# Mutating a minibinder against O-acetyl-ADP-ribose deacetylase

Target, bacterial O-acetyl-ADP-ribose deacetylase: MLELIQGDITKVKDVDAIVNAANQTLLGGGGVDGAIHRAAGKELLEECRQLRGCKTGQAKLTKAYNLPCRYIIHTVGPVWQGGGKNEAELLASCYRESLKLAAQHGIRRIAFPSISTGVYHFPVDKAAQIACAEVSSCIQKYPDAFDLIEWVLFDEKTYAAYNRCINKSAR

Starting binder: QSPRQLRREFDRLVRALRRRIRRLLARYRGPSHRAERRRLRRIASRVDFLAFIFDDGGDRPILIRNVRELLREV

Folding the sequences together gives this model.
Amino acid sequence: MLELIQGDITKVKDVDAIVNAANQTLLGGGGVDGAIHRAAGKELLEECRQLRGCKTGQAKLTKAYNLPCRYIIHTVGPVWQGGGKNEAELLASCYRESLKLAAQHGIRRIAFPSISTGVYHFPVDKAAQIACAEVSSCIQKYPDAFDLIEWVLFDEKTYAAYNRCINKSAR
Amino acid sequence: QSPRQLRREFDRLVRALRRRIRRLLARYRGPSHRAERRRLRRIASRVDFLAFIFDDGGDRPILIRNVRELLREV
Repeated sequence: MLELIQGDITKVKDVDAIVNAANQTLLGGGGVDGAIHRAAGKELLEECRQLRGCKTGQAKLTKAYNLPCRYIIHTVGPVWQGGGKNEAELLASCYRESLKLAAQHGIRRIAFPSISTGVYHFPVDKAAQIACAEVSSCIQKYPDAFDLIEWVLFDEKTYAAYNRCINKSAR
Repeated sequence: QSPRQLRREFDRLVRALRRRIRRLLARYRGPSHRAERRRLRRIASRVDFLAFIFDDGGDRPILIRNVRELLREV
């Protein structure tokens, strides 16, 4: 089940896990990463230190602490450098690795931000197309493996880009 | 436990879960069992994804624990 919400991912209460658009250190940053760390509380940073970073295209799991879910999945999207540095495949890998990690831990309901489209400058329409394709591929191959996969997107431009892709894939 | 022992245990659990799901789906036919069939098919989809993850290099002890938990739900 795919859903699209315009809102604040730190406030979503209907999922087992939220995904954090992290950097390779996992030690916090701006944007959604900063908001997640603030909402979860300072214990999140200590668990993230113990993970010793995460490679671009990969994902790691922590507790959610003060967030209203059980887990956070931290994934490191690519910095957009024009498309010639494997950025599309690295972003696709973020979705695949996050969904595999979620399934491993019994996560059935998961919320994603828009990975890499903030300060990493991944073009929003391209990112939405990749996100929808990877999630749709997972659902087609393993129907009903998840109860809910949703995107929680802050701004209207990003929401519209994902909405176009979700409606096209759902057909 | 060795990688081979973990593989054998995972395969045993997956076979047991799939067999039990097949038996229950054969038992729960007709419109009055639609919700239970949906629940069983969801568990079947989850175990198929877990089996893929096991082959793709996932964490074997965690995957084994997850399949054991699914067996208890069935």

Every structure and outcome here is computed, and none comes from a binding experiment.

## Mutant 1

Problem: The binder's Ile53, in helix 2, packs against target Lys100 and Gln104. What does Ile53 to Leu do?

Solution: It is predicted to diminish binding. Leu53 keeps both neighbours and adds target Ala103, but binder Phe49 loses target Leu99 and binder Leu50 loses Ala103. The different branching may disturb nearby packing.

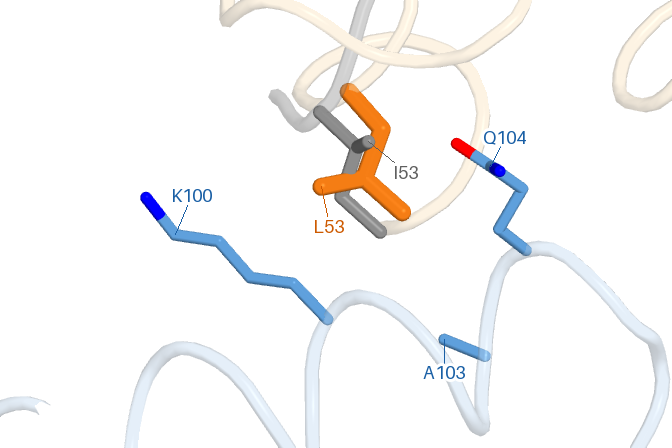
Ile53 to Leu, with the old side chain gray, the new one orange, and target Lys100, Ala103 and Gln104 blue. Throughout, dashed lines are the polar contacts of just the one model drawn; the discussion ignores those that don't recur across predictions.

## Mutant 2

Problem: Binder Arg42, in helix 2, touches target Asp144 and forms a salt bridge with Asp147. How does Arg42 to Lys fare?

Solution: Computed binding goes down sharply, and no reliable binding mode emerges. Charge alone seems insufficient: this acidic loop may need arginine's reach and broad hydrogen-bonding tip.

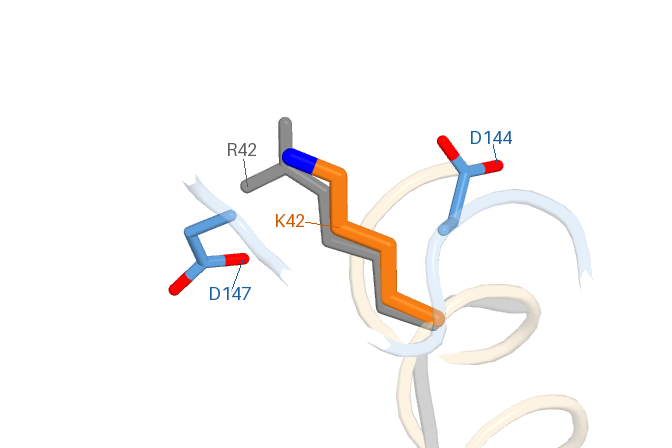
Arg42 to Lys, overlaid on the earlier pose beside target Asp144 and Asp147.

## Mutant 3

Problem: In helix 3, binder Glu73 forms a salt bridge with target Arg108. What follows from Glu73 to Asp?

Solution: Predicted binding is about the same. The shorter Asp73 makes no lasting target contact, so the bridge is probably dispensable. The starting design remains the current lead.

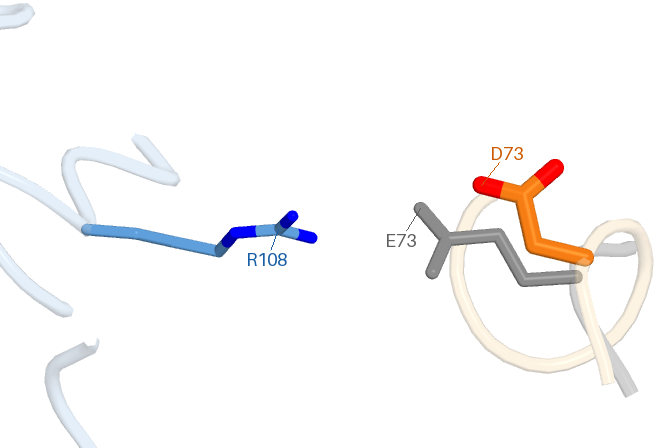
Glu73 to Asp near target Arg108.

## Mutant 4

Problem: Binder Ile53 rests against target Lys100 and Gln104. What is the effect of Ile53 to Arg?

Solution: The predicted effect is negative. The binder adopts a different pose, with Arg53 against target Phe154 and salt-bridged to Glu156. A long, positive side chain plausibly fits poorly beside Lys100 at the original site.

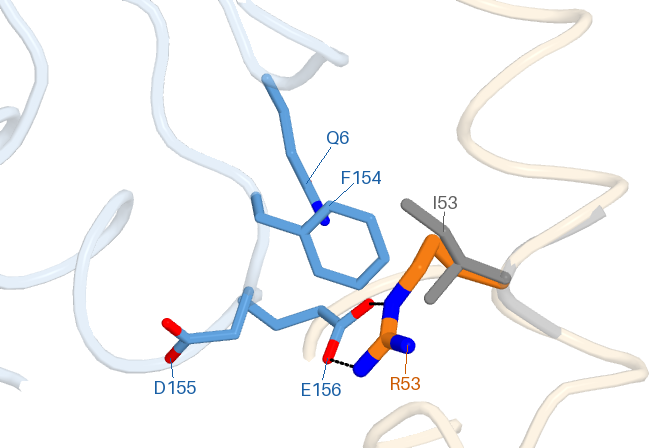
Ile53 to Arg, with the old binder overlaid on the new pose, near target Gln6, Phe154, Asp155 and Glu156.

## Mutant 5

Problem: Binder Phe49 sits among target Leu99, Lys100, Ala103, Cys138, Tyr142, Ala145 and Phe146, while binder Leu63 touches Gln104. What happens with Phe49 to Met plus Leu63 to Tyr?

Solution: The modelled interface deteriorates severely, leaving the binder's placement uncertain. Flexible methionine may fill this largely hydrophobic pocket less well than a ring, although Tyr63 could also be responsible.

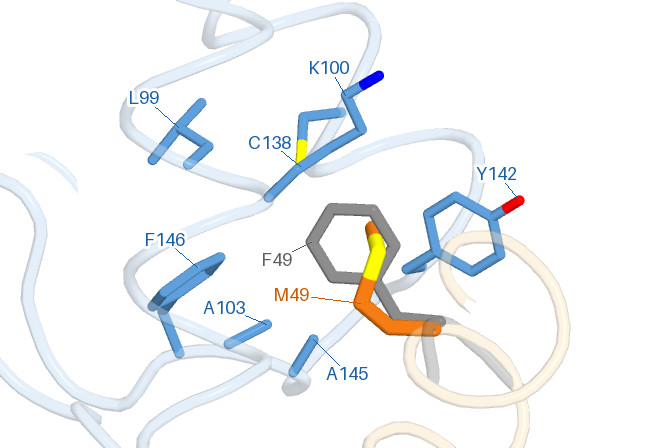
Phe49 to Met, overlaid on the earlier pose amid target Leu99, Ala103, Tyr142 and Phe146.

## Mutant 6

Problem: Binder Leu50 touches target Ala103, and binder Ile53 touches Lys100 and Gln104. How does Leu50 to Met with Ile53 to Leu compare?

Solution: Computed binding is essentially level, so the current lead stays. Met50 only grazes target Ala103 and Gly106, while Leu53 again adds Ala103. Methionine may offset the cost of Leu53 seen in mutant 1, but the contacts do not show how.

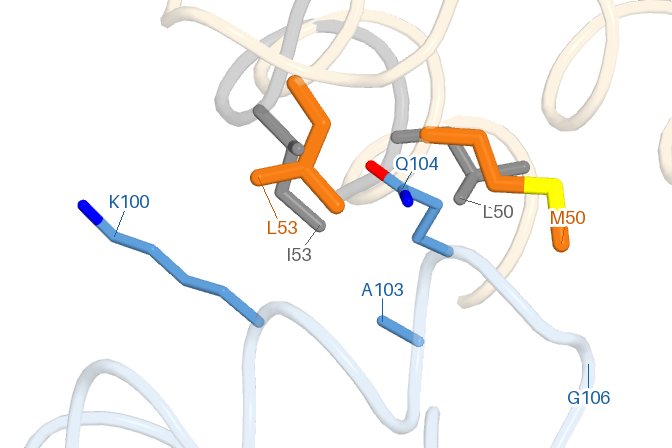
Leu50 to Met and Ile53 to Leu beside target Lys100, Ala103, Gln104 and Gly106.

## Mutant 7

Problem: Binder Arg42 and Arg46 both pair with target Asp147. Arg46 also touches Arg108 and hydrogen-bonds to the Ala145 backbone, and binder Ile53 lies on Lys100 and Gln104. What comes of Arg42 to Tyr, Arg46 to Met and Ile53 to Asn?

Solution: The combination is predicted to diminish binding greatly, with no dependable pose. Removing the charges that face Asp147 and making position 53 polar could each contribute.

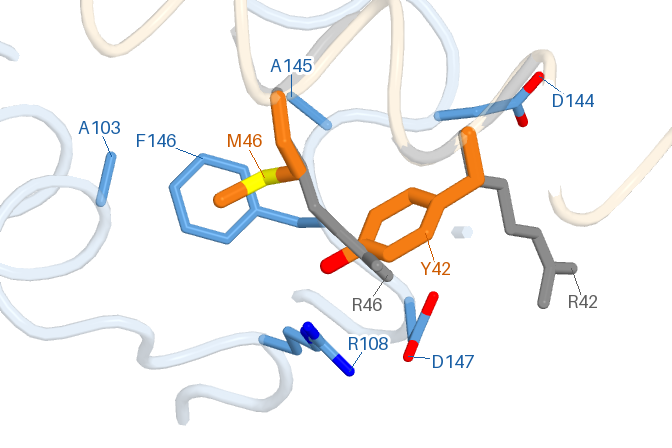
Arg42 to Tyr and Arg46 to Met, overlaid on the earlier pose near target Arg108, Asp144, Ala145 and Asp147.

## Mutant 8

Problem: Binder Ser45, in helix 2, lies against target Asp144. What does Ser45 to Trp do?

Solution: Computed binding goes down steeply, and the binder finds no settled position. The helix probably runs too close to this target loop to admit a bulky ring.

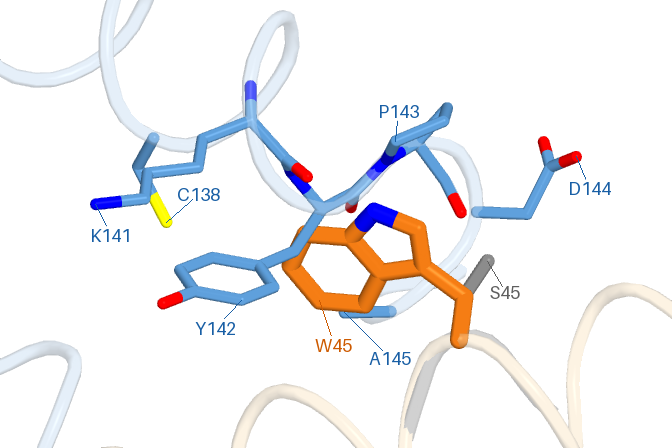
Ser45 to Trp, overlaid on the earlier pose by target Tyr142, Pro143, Asp144 and Ala145.

## Mutant 9

Problem: Binder Arg42 pairs with target Asp147, binder Leu50 touches Ala103, and binder Ile62 touches Gln104 and His105. How do Arg42 to Tyr, Leu50 to Gln and Ile62 to Phe fare together?

Solution: The predicted effect is strongly negative, and no clear pose results. Losing Arg42 may be enough, as in mutant 2, so the other mutations cannot be judged.

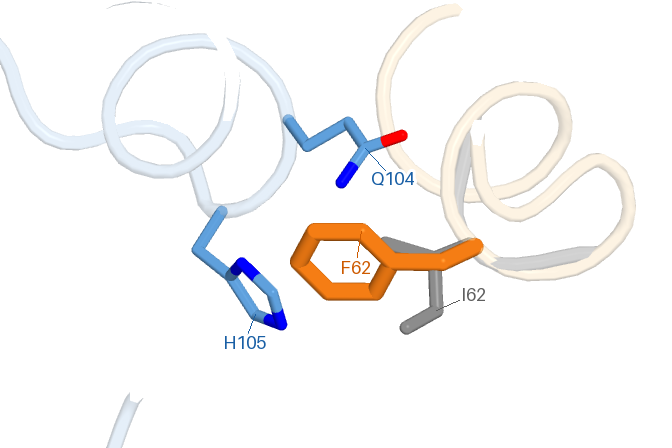
Ile62 to Phe, overlaid on the earlier pose beside target Gln104 and His105.

## Mutant 10

Problem: Binder Phe52, in helix 2, packs against target Tyr142, and binder Ile62, in helix 3, against Gln104 and His105. What follows from Phe52 to Asp with Ile62 to Leu?

Solution: The modelled interface improves, and this becomes the current lead. Asp52 still touches Tyr142, now hydrogen-bonds to it, and forms a salt bridge with target Lys141. Leu62 keeps the same neighbours, while binder Asp56 loses its bridge to target Lys100. The new polar pairing is a likely explanation, though neither mutation is tested alone.

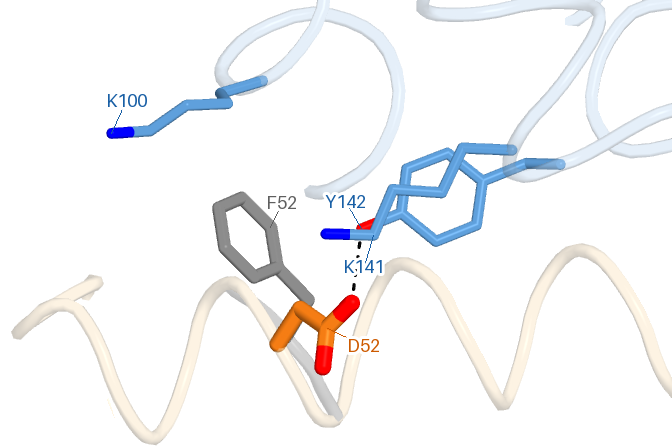
Phe52 to Asp with target Lys100, Lys141 and Tyr142.

## Mutant 11

Problem: In the current lead, binder Ser45 hydrogen-bonds to the target's Asp144 backbone and touches Ala145, while binder Asp52 engages Lys141 and Tyr142. What happens with Ser45 to Asn plus Asp52 to Arg?

Solution: Computed binding goes down a long way. Asn45 shifts its packing and backbone hydrogen bond to target Pro143. Arg52 still touches Tyr142 but loses the hydrogen bond and brings positive charge near Lys141. Crowding at 45 and repulsion at 52 are both plausible.

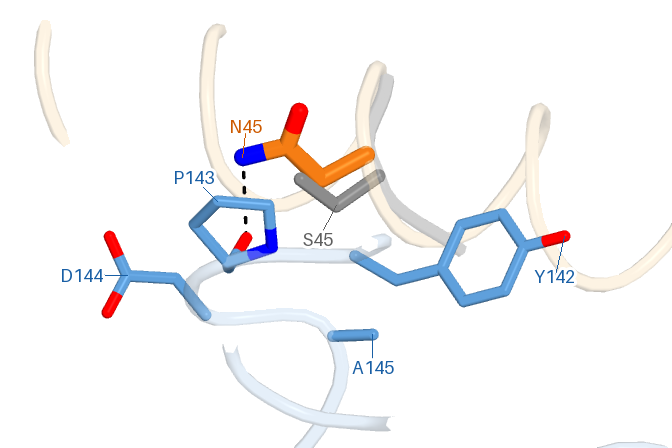
Ser45 to Asn beside target Tyr142, Pro143, Asp144 and Ala145.

## Mutant 12

Problem: Binder Arg42 contacts target Asp144 and Asp147, and binder Leu50 contacts Ala103. What is the effect of Arg42 to Glu with Leu50 to Glu?

Solution: The modelled interface deteriorates drastically, with no trustworthy arrangement of the chains. Glu42 would face like charges, and Glu50 would put a charge against nonpolar alanine. Either could be costly.

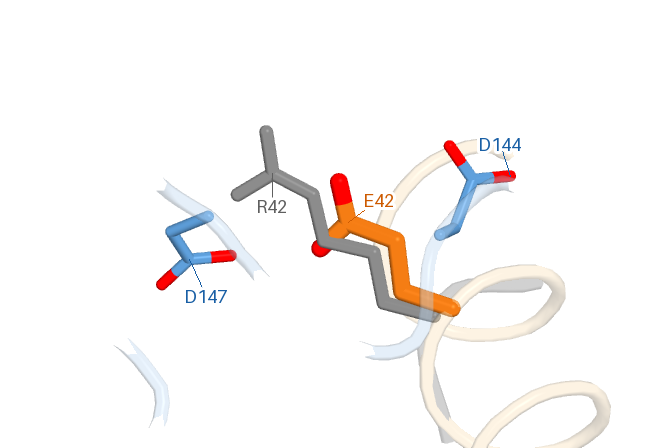
Arg42 to Glu, overlaid on the earlier pose near target Asp144 and Asp147.

## Mutant 13

Problem: Binder Leu25, in helix 1, has no lasting target contact. What does Leu25 to Phe do?

Solution: It is predicted to boost binding and joins the current lead. Phe25 also stays clear of the target, but the binder's arginines rearrange. Arg41 takes over packing on target Asp144 from Arg42. Arg46 gives up packing on target Arg108 and Ala145 to touch Ala103 and hydrogen-bond to its backbone. Altered packing within the binder may be responsible.

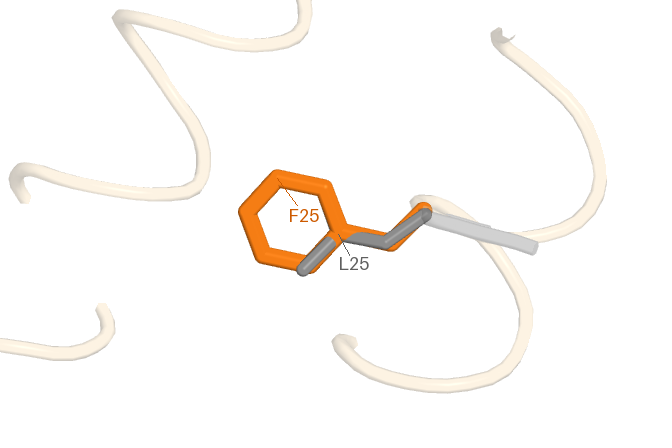
Leu25 to Phe, with no target residue close enough to draw.

## Mutant 14

Problem: Binder Asp48 touches target Tyr142, binder Asp56 again pairs with Lys100, and binder Asn66 hydrogen-bonds to the Gln104 backbone. What comes of Asp48 to Ala, Asp56 to Glu and Asn66 to Gln?

Solution: Computed binding goes up, and all three mutations enter the current lead. Ala48 keeps the Tyr142 contact and Glu56 the salt bridge. Gln66 still touches Gln104 but hydrogen-bonds to the backbone of target Gly106 instead. Shedding a charge near the target's acidic loop may help, as may the longer reach at 56 and 66, but their shares are unknown.

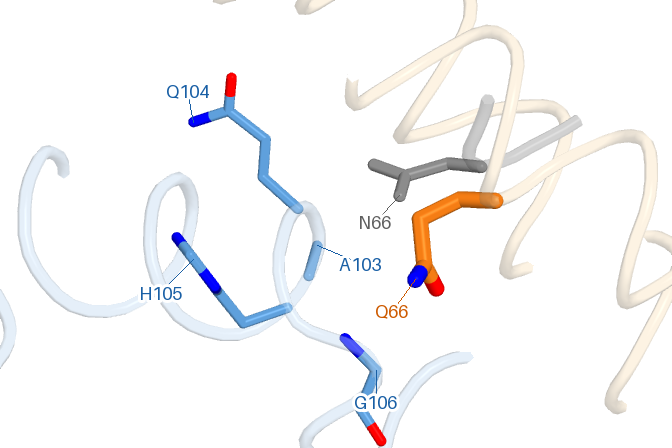
Asn66 to Gln beside target Ala103, Gln104, His105 and Gly106.

## Mutant 15

Problem: Binder Leu50 touches target Ala103, while binder Arg23 and Ala51 make no stable target contact. How do Arg23 to Ala, Leu50 to Phe and Ala51 to Ile fare together?

Solution: The predicted effect is negative, so they are dropped. Phe50 still touches Ala103, and Ala23 and Ile51 stay off the target. Binder Arg46 loses its Ala103 contact and its hydrogen bond to the target's Ile107 backbone. Added bulk may displace it, though no single mutation can be blamed.

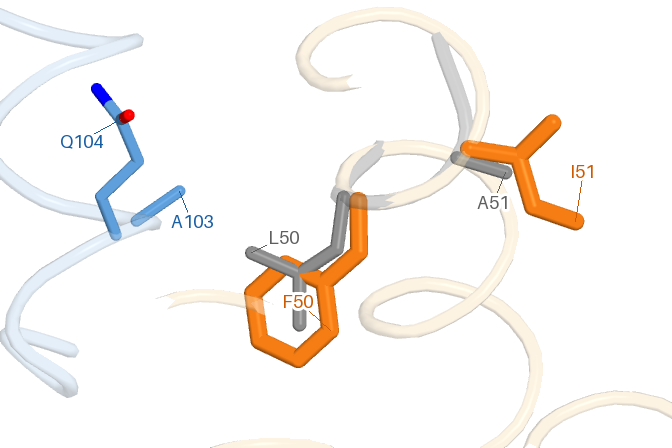
Leu50 to Phe and Ala51 to Ile near target Ala103 and Gln104.

## The final design and what the target wants

Mutant 14 is the best overall, with far better predicted binding than the start and a confidently modelled interface. It carries Phe25, Ala48, Asp52, Glu56, Leu62 and Gln66.

Final binder: QSPRQLRREFDRLVRALRRRIRRLFARYRGPSHRAERRRLRRIASRVAFLADIFDEGGDRPLLIRQVRELLREV

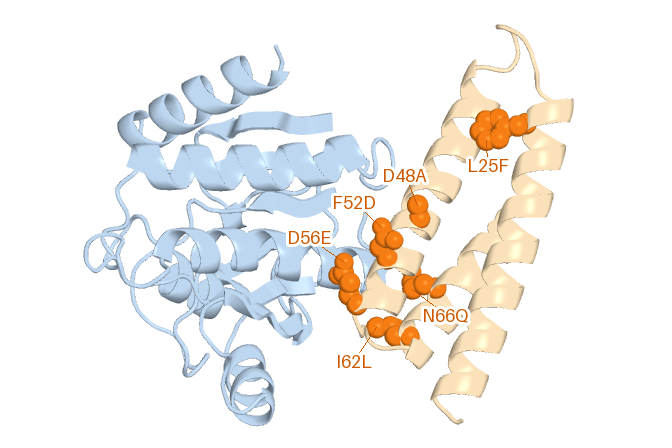
The final complex, with the target pale blue, the binder pale orange and the mutated side chains as orange spheres.

The predictions favor a helix 2 that sets Phe49 in the target's hydrophobic pocket, supported by Leu50 against Ala103 and Ile53 against Lys100 and Gln104. They favor arginine at binder position 42 for target Asp147, and a small serine at 45 against the Asp144 backbone. Binder Arg41 adds a bridge to Asp144, and Arg46 hydrogen-bonds to the target's Ile107 and Ala145 backbone.

On evidence from combined mutations, they also favor acidic side chains at binder positions 52 and 56, facing target Lys141 and Lys100, along with alanine at 48, leucine at 62 and glutamine at 66. Away from the interface, phenylalanine at 25 is predicted to help, while the salt bridge from 73 appears optional.

The predictions argue against replacing binder Arg42, even with lysine, against bulk at 45, and against arginine at 53 and probably at 52, where target lysines lie close.